Target, epididymal secretory protein 4-like from Podarcis raffonei: MTGVLLSLVLTSLYLLQASDSIDIQPDLDVQKLAGRWNLVALAIEKGDPTHYNRRLITVEPESNGDMVYVIDAYQDNECKKMVSRFTLGEKPGIYTKGQSTLYFVKADYSRYHMVFVDTTIMKALHLYTREPEPSADIIAIYKAVAKSLDLPADKIIYLHRSAPCPAA

Starting design, an 84-residue minibinder: EDDEDDEDDEALKEVERRFKKKKLEYSKKIPDPEFLKELESIKKVFLAIFAGEGPDDKENREFFRSEFDNLLLKAYEAFKKKEQ

Here is the predicted structure of the unmutated complex.
Amino acid sequence: MTGVLLSLVLTSLYLLQASDSIDIQPDLDVQKLAGRWNLVALAIEKGDPTHYNRRLITVEPESNGDMVYVIDAYQDNECKKMVSRFTLGEKPGIYTKGQSTLYFVKADYSRYHMVFVDTTIMKALHLYTREPEPSADIIAIYKAVAKSLDLPADKIIYLHRSAPCPAA
Amino acid sequence: EDDEDDEDDEALKEVERRFKKKKLEYSKKIPDPEFLKELESIKKVFLAIFAGEGPDDKENREFFRSEFDNLLLKAYEAFKKKEQ
């Protein structure tokens, strides 16, 4: 009959879980994320810099609350537009895609947004910018966010500039 | 059942399968620890991008995975050049 001990243990476990929650951008307005973005950097759990091409995307928020990323993919003179759907989770800014959970952790709608990607196999912070090259102040903010998420802010992977798909 | 989640799991398993095959093949030819570290780094970057921006349909997922194969090949060729 020592239910008090069990209750104290369960309360302690609950508090630990609450302290691990991921903060998203306050009062996120997903409609303001619409439009063209460049994926320009990654901070990956236990990742090391390597050469990789950046992605050009168009963000399309949907009326049902989902987010659609239309990705321009250019390889061997072939250009494809690929679609990736983020299914709305608990609230705007938290989404699922397969076994991934995506958190929109910071946004300045005319300049950048950052997505924390949490999967069963890895964690990463993606930096999207309106301009093709991130400015120094954006990089500083990005590193601070990465550090707050226990990601390697000293091993940022800056993606290589690539040609966009030809205009229609 | 949730068919979309099953397809994402299969896509990730295919990436792991491709990587294991190429790593075994390439490591026999270039047993350089820095090369093997570079291969692991490429896999991590690809998986991170795929987990966020991986396409929904099977045809475009395969196109995306061929980019992965090309990146591994480019790393192999670069390290092979260093050996002479």
């Amino acid at each position: 009959m020592t239910g008090v001990l069990l209750s104290l243990v369960l309360t302690s476990l609950y508090l630990l879980q609450a302290s691990d929650s991921i903060d998203i951008q306050p009062d996120l307005d997903v409609q303001k994320l619409a439009g063209r973005w460049n994926l320009v950097a990654l901070a990956i759990e236990k990742g090391d810099p390597t050469h990789y091409n950046r992605r050009l995307i168009t963000v399309e928020p949907e009326s049902n609350g989902d987010m659609v990323y239309v990705i321009d993919a250019y390889q061997d003179n072939e250009c494809k537009k690929m679609v990736s759907r983020f299914t709305l989770g608990e609230k705007p800014g938290i989404y699922t895609k397969g076994q991934s959970t995506l958190y929109f952790v910071k946004a300045d709608y005319s300049r950048y947004h950052m997505v924390f990607v949490d999967t069963t196999i890895m964690k990463a912070l993606h930096l999207y910018t309106r301009e093709p090259e991130p400015s120094a102040d954006i990089i500083a903010i990005y590193k601070a966010v990465a550090k707050s998420l226990d990601l390697p802010a000293d091993k940022i992977i800056y993606l290589h500039r690539s040609a966009p798909c030809p205009a229609a | 059942e949730d068919d979309e989640d099953d397809e994402d799991d299969e896509a990730l398993k295919e990436v792991e399968r491709r990587f294991k095959k190429k790593k075994l093949e390439y490591s026999k030819k270039i047993p350089d620890p820095e090369f093997l570290k570079e291969l692991e780094s490429i896999k991590k970057v690809f998986l991170a991008i795929f987990a966020g921006e991986g396409p929904d349909d099977k045809e475009n997922r395969e196109f995306f995975r061929s980019e992965f194969d090309n990146l591994l090949l480019k790393a192999y060729e670069a390290f092979k050049k260093k050996e002479q």

The site spans target strands and their neighboring loops. Binder helix 2 lies against target L42, I44, T50 and Y52, and the loop after it meets target V83 to R85 and K97. Helix 3 reaches target R55 and M82, while helix 1 touches target G98 and Q99.

All structures and effects described here come from computation, and none has been checked in the laboratory. Each candidate carries binder mutations made on the template, the best design so far, which is replaced only when a candidate improves on it.

## Candidate 1: S41G

Binder S41, in helix 2, rests against target T50. What happens when S41G removes its side chain?

Prediction: The mutation is predicted to be neutral, so the starting design remains the template. Glycine only grazes target T50, suggesting that the serine contact contributes little.

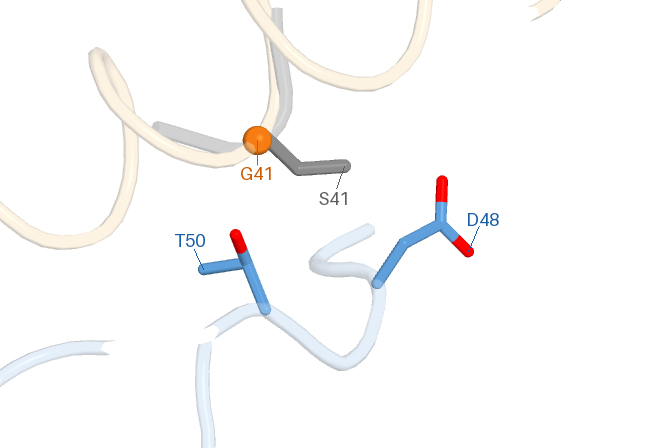
S41G near target D48 and T50, with the old side chain in gray, the new residue in orange and target residues in blue. Here and below, any dashes link polar atoms that lie close in one sampled model; the text goes by what most predictions agree on, which may be fewer bonds.

## Candidate 2: E53M

In helix 2, binder E53 touches target I71 and hydrogen-bonds to target Y128. How does E53M fare?

Prediction: Binding is predicted to stay about the same. Methionine gives up the hydrogen bond but nestles among target I57, I71 and Y128. Binder D5 and A51 also gain contacts with target G98 and T119, respectively. The added packing may offset the lost bond.

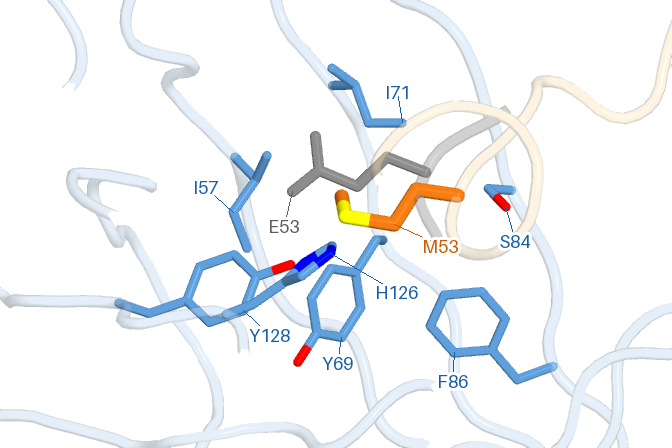
E53M among target residues including I57, I71 and Y128.

## Candidate 3: F46I+D56L

Binder F46, in helix 2, leans on target Y52. Binder loop residue D56 touches target S84, hydrogen-bonds to the backbone of target V83 and R85, and forms a salt bridge with target K97. What does F46I+D56L do?

Prediction: The pair is predicted to be strongly deleterious and is discarded. The binder can no longer be placed reliably on the target. Losing the aromatic ring, the carboxylate or both could be responsible.

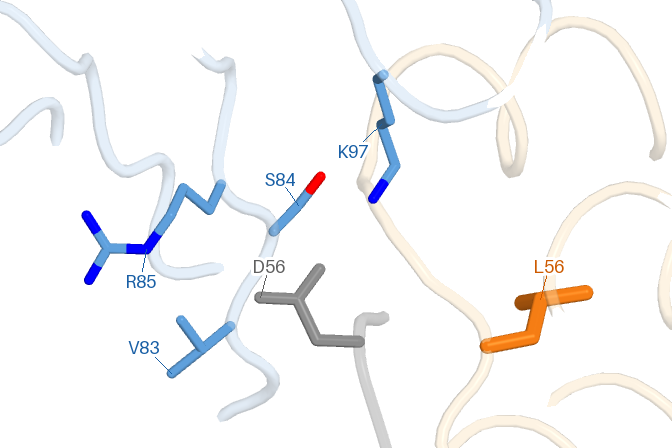
D56L, overlaid on the template's pose, beside target V83, S84, R85 and K97.

## Candidate 4: I42E

Binder I42, in helix 2, just brushes target T50. What follows when I42E puts a charge there?

Prediction: A neutral effect is predicted. Glutamate hydrogen-bonds to target T50 and H51, and helix 3 gains contacts with target H51 and Y52. However, binder E38 and S41 lose their hold on target T50, so the gains and losses may cancel.

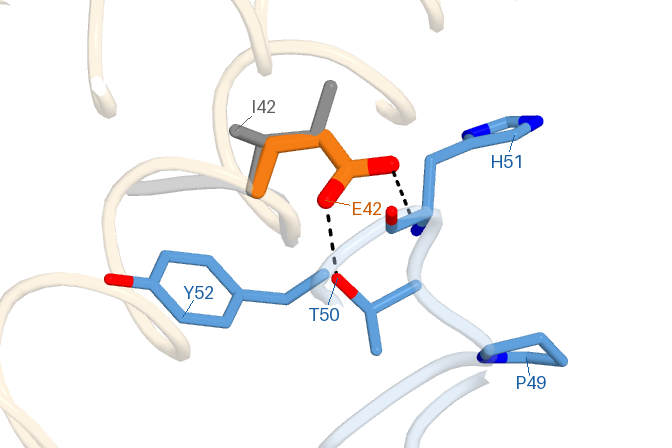
I42E beside target P49, T50, H51 and Y52.

## Candidate 5: E38D

Binder E38, in helix 2, hydrogen-bonds to target T50. How does E38D, with the same charge on a shorter side chain, compare?

Prediction: It is predicted to diminish binding sharply and is dropped. Aspartate finds no stable partner, the binder shifts position, and binder D9 loses its packing against target Q99. Reach therefore seems to matter here, beyond charge alone.

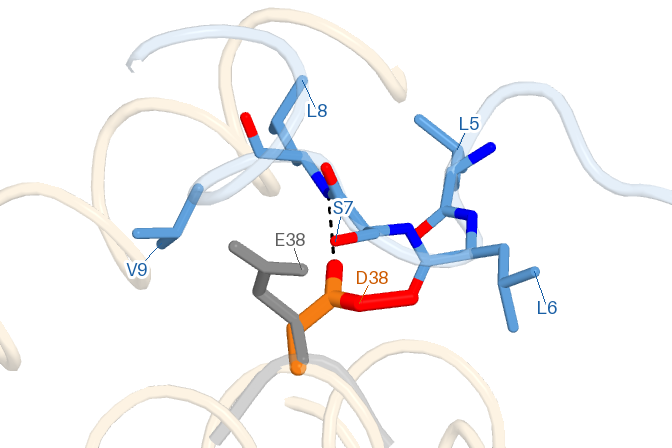
E38D, with the old binder overlaid on the new pose, near target L5 through V9.

## Candidate 6: D56N

Binder D56 links the loop to target V83 through R85 and pairs with target K97. What is the effect of D56N, an amide of similar size?

Prediction: This mutation is predicted to be highly deleterious and is not kept. No dependable bound arrangement emerges. Asparagine lacks the negative charge and trades an acceptor oxygen for a donor group, which probably undermines the pairing with the target lysine and perhaps the bond to the target backbone.

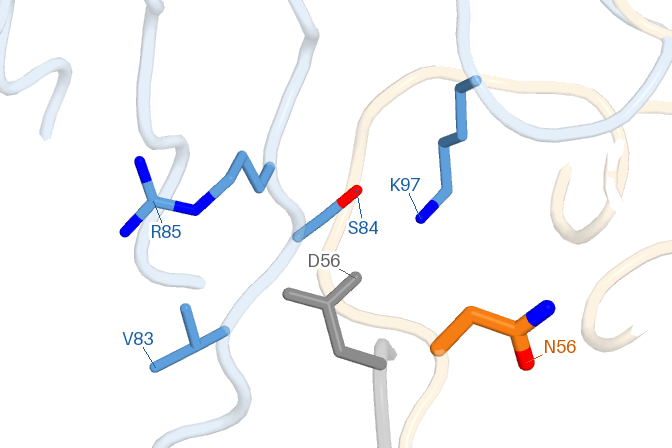
D56N, overlaid on the template's pose, with target V83, S84, R85 and K97.

## Candidate 7: E38L+D56N

Binder E38 bonds to target T50, while binder D56 engages target V83 through R85 and K97. What happens when E38L+D56N replaces both acids?

Prediction: Binding is predicted to diminish greatly, and the template stands. The binder's placement is again uncertain. D56N alone causes a large loss, so leucine offers no evident rescue, though its own effect is unknown.

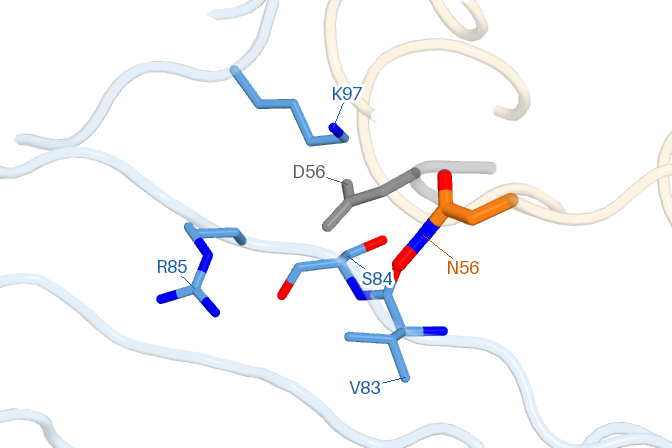
D56N with target V83, S84, R85 and K97.

## Candidate 8: K44A+V45T

In helix 2, binder K44 hydrogen-bonds to the backbone of target K46, and binder V45 sits among target I44, T50, Y52 and I157. How does K44A+V45T fare?

Prediction: Together they are predicted to be neutral and are not adopted. Alanine scarcely reaches target I44, and threonine keeps only target T50 and Y52. The lost contacts appear dispensable, perhaps because threonine preserves valine's shape.

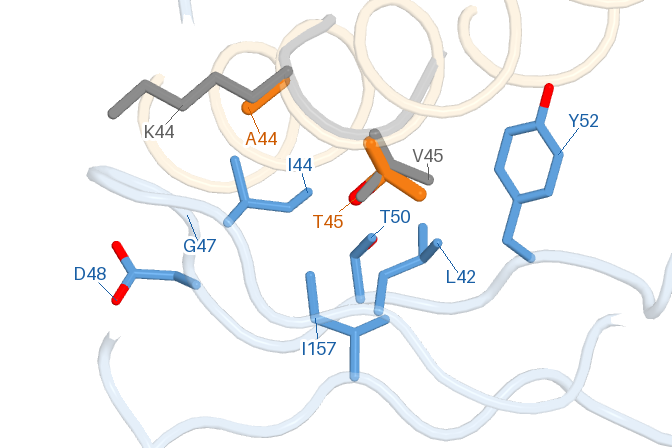
K44A+V45T near target I44, T50, Y52 and I157.

## Candidate 9: V45H

Binder V45 is surrounded by target I44, T50, Y52 and I157. What does the ring introduced by V45H do there?

Prediction: The mutation is predicted to be deleterious, so valine stays. Histidine contacts target G47 in place of T50, and binder E38 and S41 also lose target T50. The bulkier side chain may nudge this target loop away.

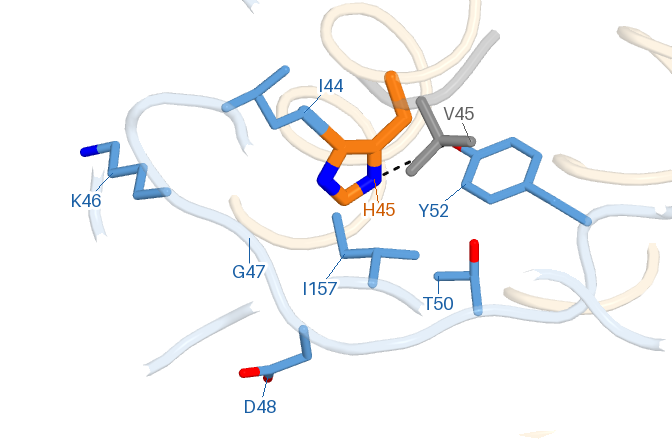
V45H among target I44, G47, T50, Y52 and I157.

## Candidate 10: A51S+E67G

Binder A51, in helix 2, hydrogen-bonds through its backbone to target S100. Binder E67, in helix 3, forms a salt bridge with target R55. What comes of A51S+E67G?

Prediction: The combination is predicted to diminish binding severely and is set aside. There is no reliable complex to inspect. Glycine cannot form the salt bridge and may loosen the helix, while serine adds a hydroxyl that may fit poorly, but their effects cannot be separated.

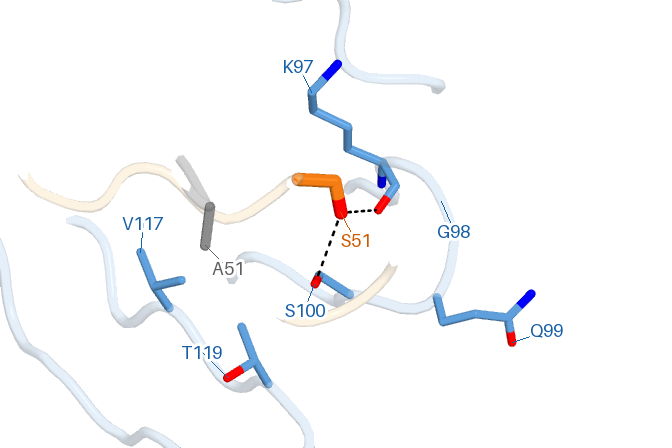
A51S near target S100, V117 and T119.

## Candidate 11: D8E

Binder D8, in helix 1, touches target G98. Does lengthening it with D8E matter?

Prediction: Little change in binding is predicted, and the starting design is still the template. Glutamate makes no lasting target contact, which suggests that the original one is peripheral.

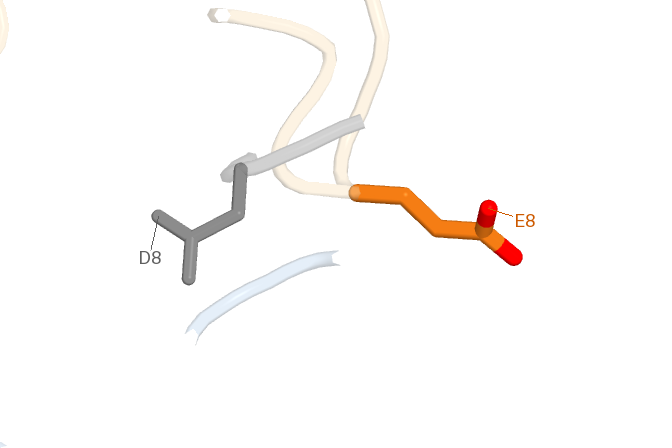
D8E, with the old binder overlaid on the new pose and no target residue close enough to draw.

## Candidate 12: F64M

Binder F64, in helix 3, lies against target R55 and M82. How does F64M affect the design?

Prediction: It is predicted to boost binding, and this candidate becomes the template. Methionine keeps the contact with target M82 but leaves target R55, and binder K44 gains packing against target K46. A flexible, unbranched side chain may fit this space more easily than a rigid ring.

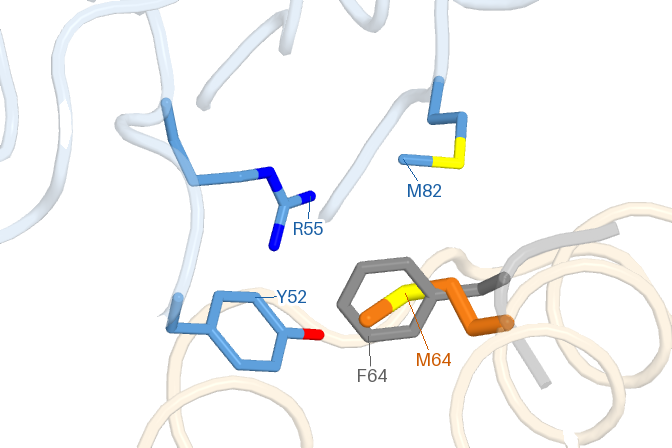
F64M beside target Y52, R55 and M82.

## Candidate 13: A48S

In helix 2, binder A48 touches target I44, and its backbone hydrogen-bonds to target H126. What does the hydroxyl of A48S change?

Prediction: The effect is predicted to be neutral, leaving the F64M template in place. Serine keeps both contacts and adds a bond to target H126. Binder E53 also bonds to that histidine but loses a salt bridge with target R55, possibly an even trade.

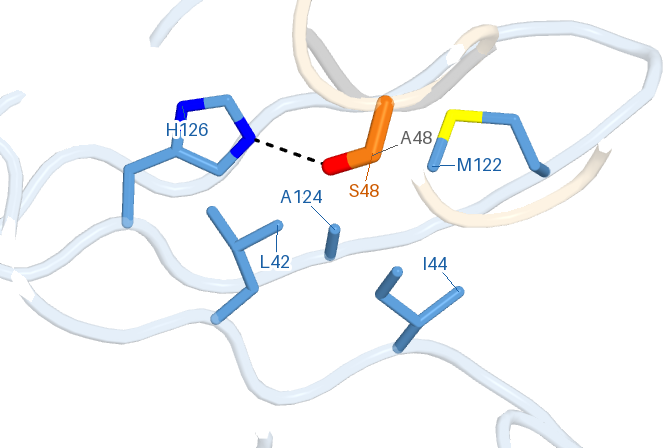
A48S near target L42, I44 and H126.

## Candidate 14: D9A

Binder D9, in helix 1, rests on target Q99. What happens when D9A trims it?

Prediction: Predicted binding is essentially unchanged. Alanine still touches target Q99, so the charge seems unnecessary for this contact.

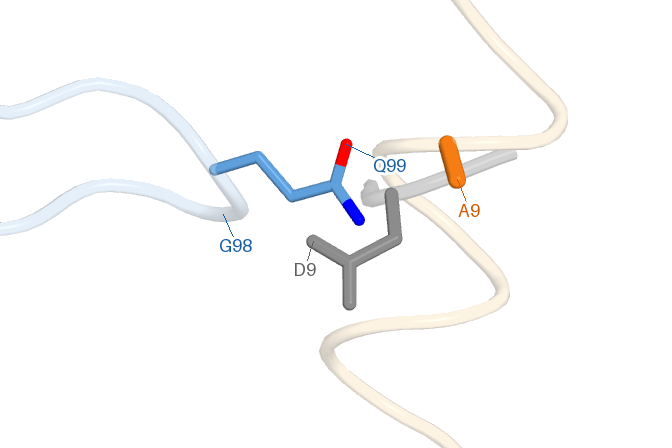
D9A beside target G98 and Q99.

## Candidate 15: M64I

Binder M64 contacts target M82 from helix 3. How does another hydrophobic residue, introduced by M64I, compare?

Prediction: It is predicted to be strongly deleterious, so methionine stays. Isoleucine still touches target M82, but binder K44 loses its packing against target K46, and binder A51 its bond to target S100. These changes hardly explain so large a drop. Branching next to the backbone may suit the helix or the available space poorly.

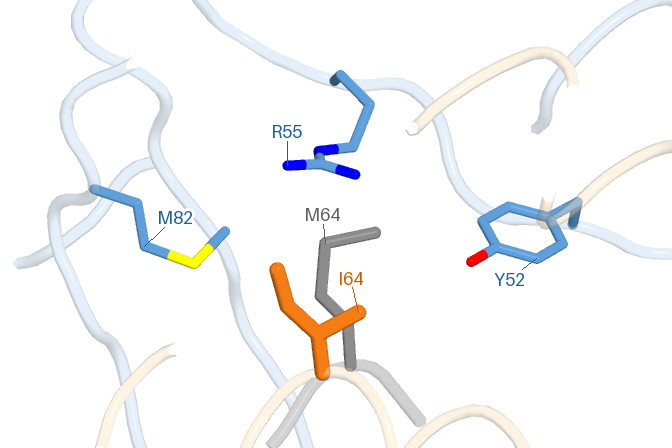
M64I beside target Y52, R55 and M82.

## Candidate 16: K37Q

Binder K37, in helix 2, makes only glancing contact with target D48. What does K37Q bring?

Prediction: This mutation is predicted to be neutral and is not carried forward. Glutamine hydrogen-bonds to target D48, while binder K44 loses its packing against target K46. The new bond may gain little over bonding to water.

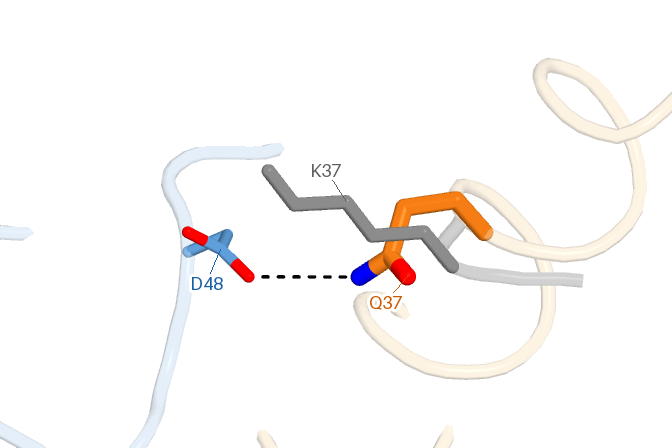
K37Q next to target D48.

## Candidate 17: K44A+G54M

Binder K44 touches target K46 and bonds to its backbone. Binder G54, in the loop, uses its own backbone to bond to target S84 and K97. What results from K44A+G54M?

Prediction: The pair is predicted to be beneficial and joins the template. Methionine keeps the backbone bonds and lies against target K97, while alanine only skims target I44, K46 and G47. Binder D5 and S41 gain contacts with target G98 and D48, respectively. Against that, binder A51 loses its bond to target S100, and binder R61 approaches the like charge of target K97.

Packing along that lysine's hydrocarbon stem may help. However, neither mutation is tried alone, so the credit belongs to the pair.

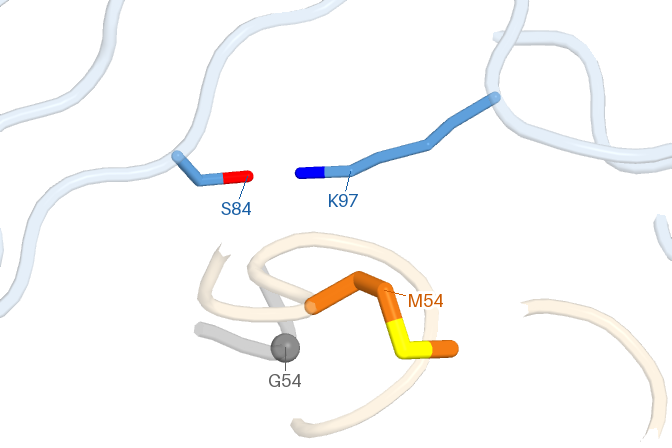
G54M beside target S84 and K97.

## The resulting design

The best design carries K44A+G54M+F64M. It is predicted to bind far better than the starting design, and its interface is modelled with confidence.

Final sequence: EDDEDDEDDEALKEVERRFKKKKLEYSKKIPDPEFLKELESIKAVFLAIFAGEMPDDKENREFMRSEFDNLLLKAYEAFKKKEQ

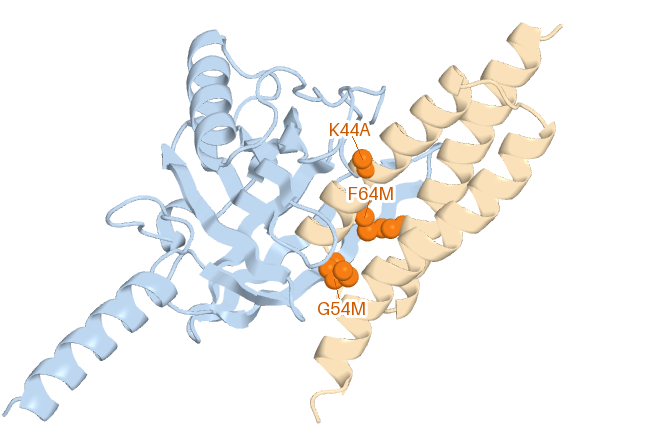
The final complex, with the target in pale blue, the binder in pale orange and the side chains from K44A+G54M+F64M as orange spheres.

## What this target wants

The predictions favor a binder loop that hydrogen-bonds along target V83 to R85, with aspartate at binder position 56 to pair with target K97. In helix 2, they favor glutamate at 38 to reach target T50, and a compact residue at 45, either valine or the threonine tolerated alongside K44A. At binder position 64, against target M82, methionine is preferred to phenylalanine and strongly preferred to isoleucine. Methionine at binder position 54 is favored together with alanine at 44.

Binder positions 8, 9, 37, 41, 42, 48 and 53 tolerate the substitutions tried, and extra hydrogen bonds there bring no clear predicted gain. The predictions argue against removing the charge at binder position 56, shortening the acid at 38, and placing histidine at 45 or isoleucine at 64. They also disfavor F46I+D56L and A51S+E67G, although the separate roles of binder F46, A51 and E67 remain unresolved.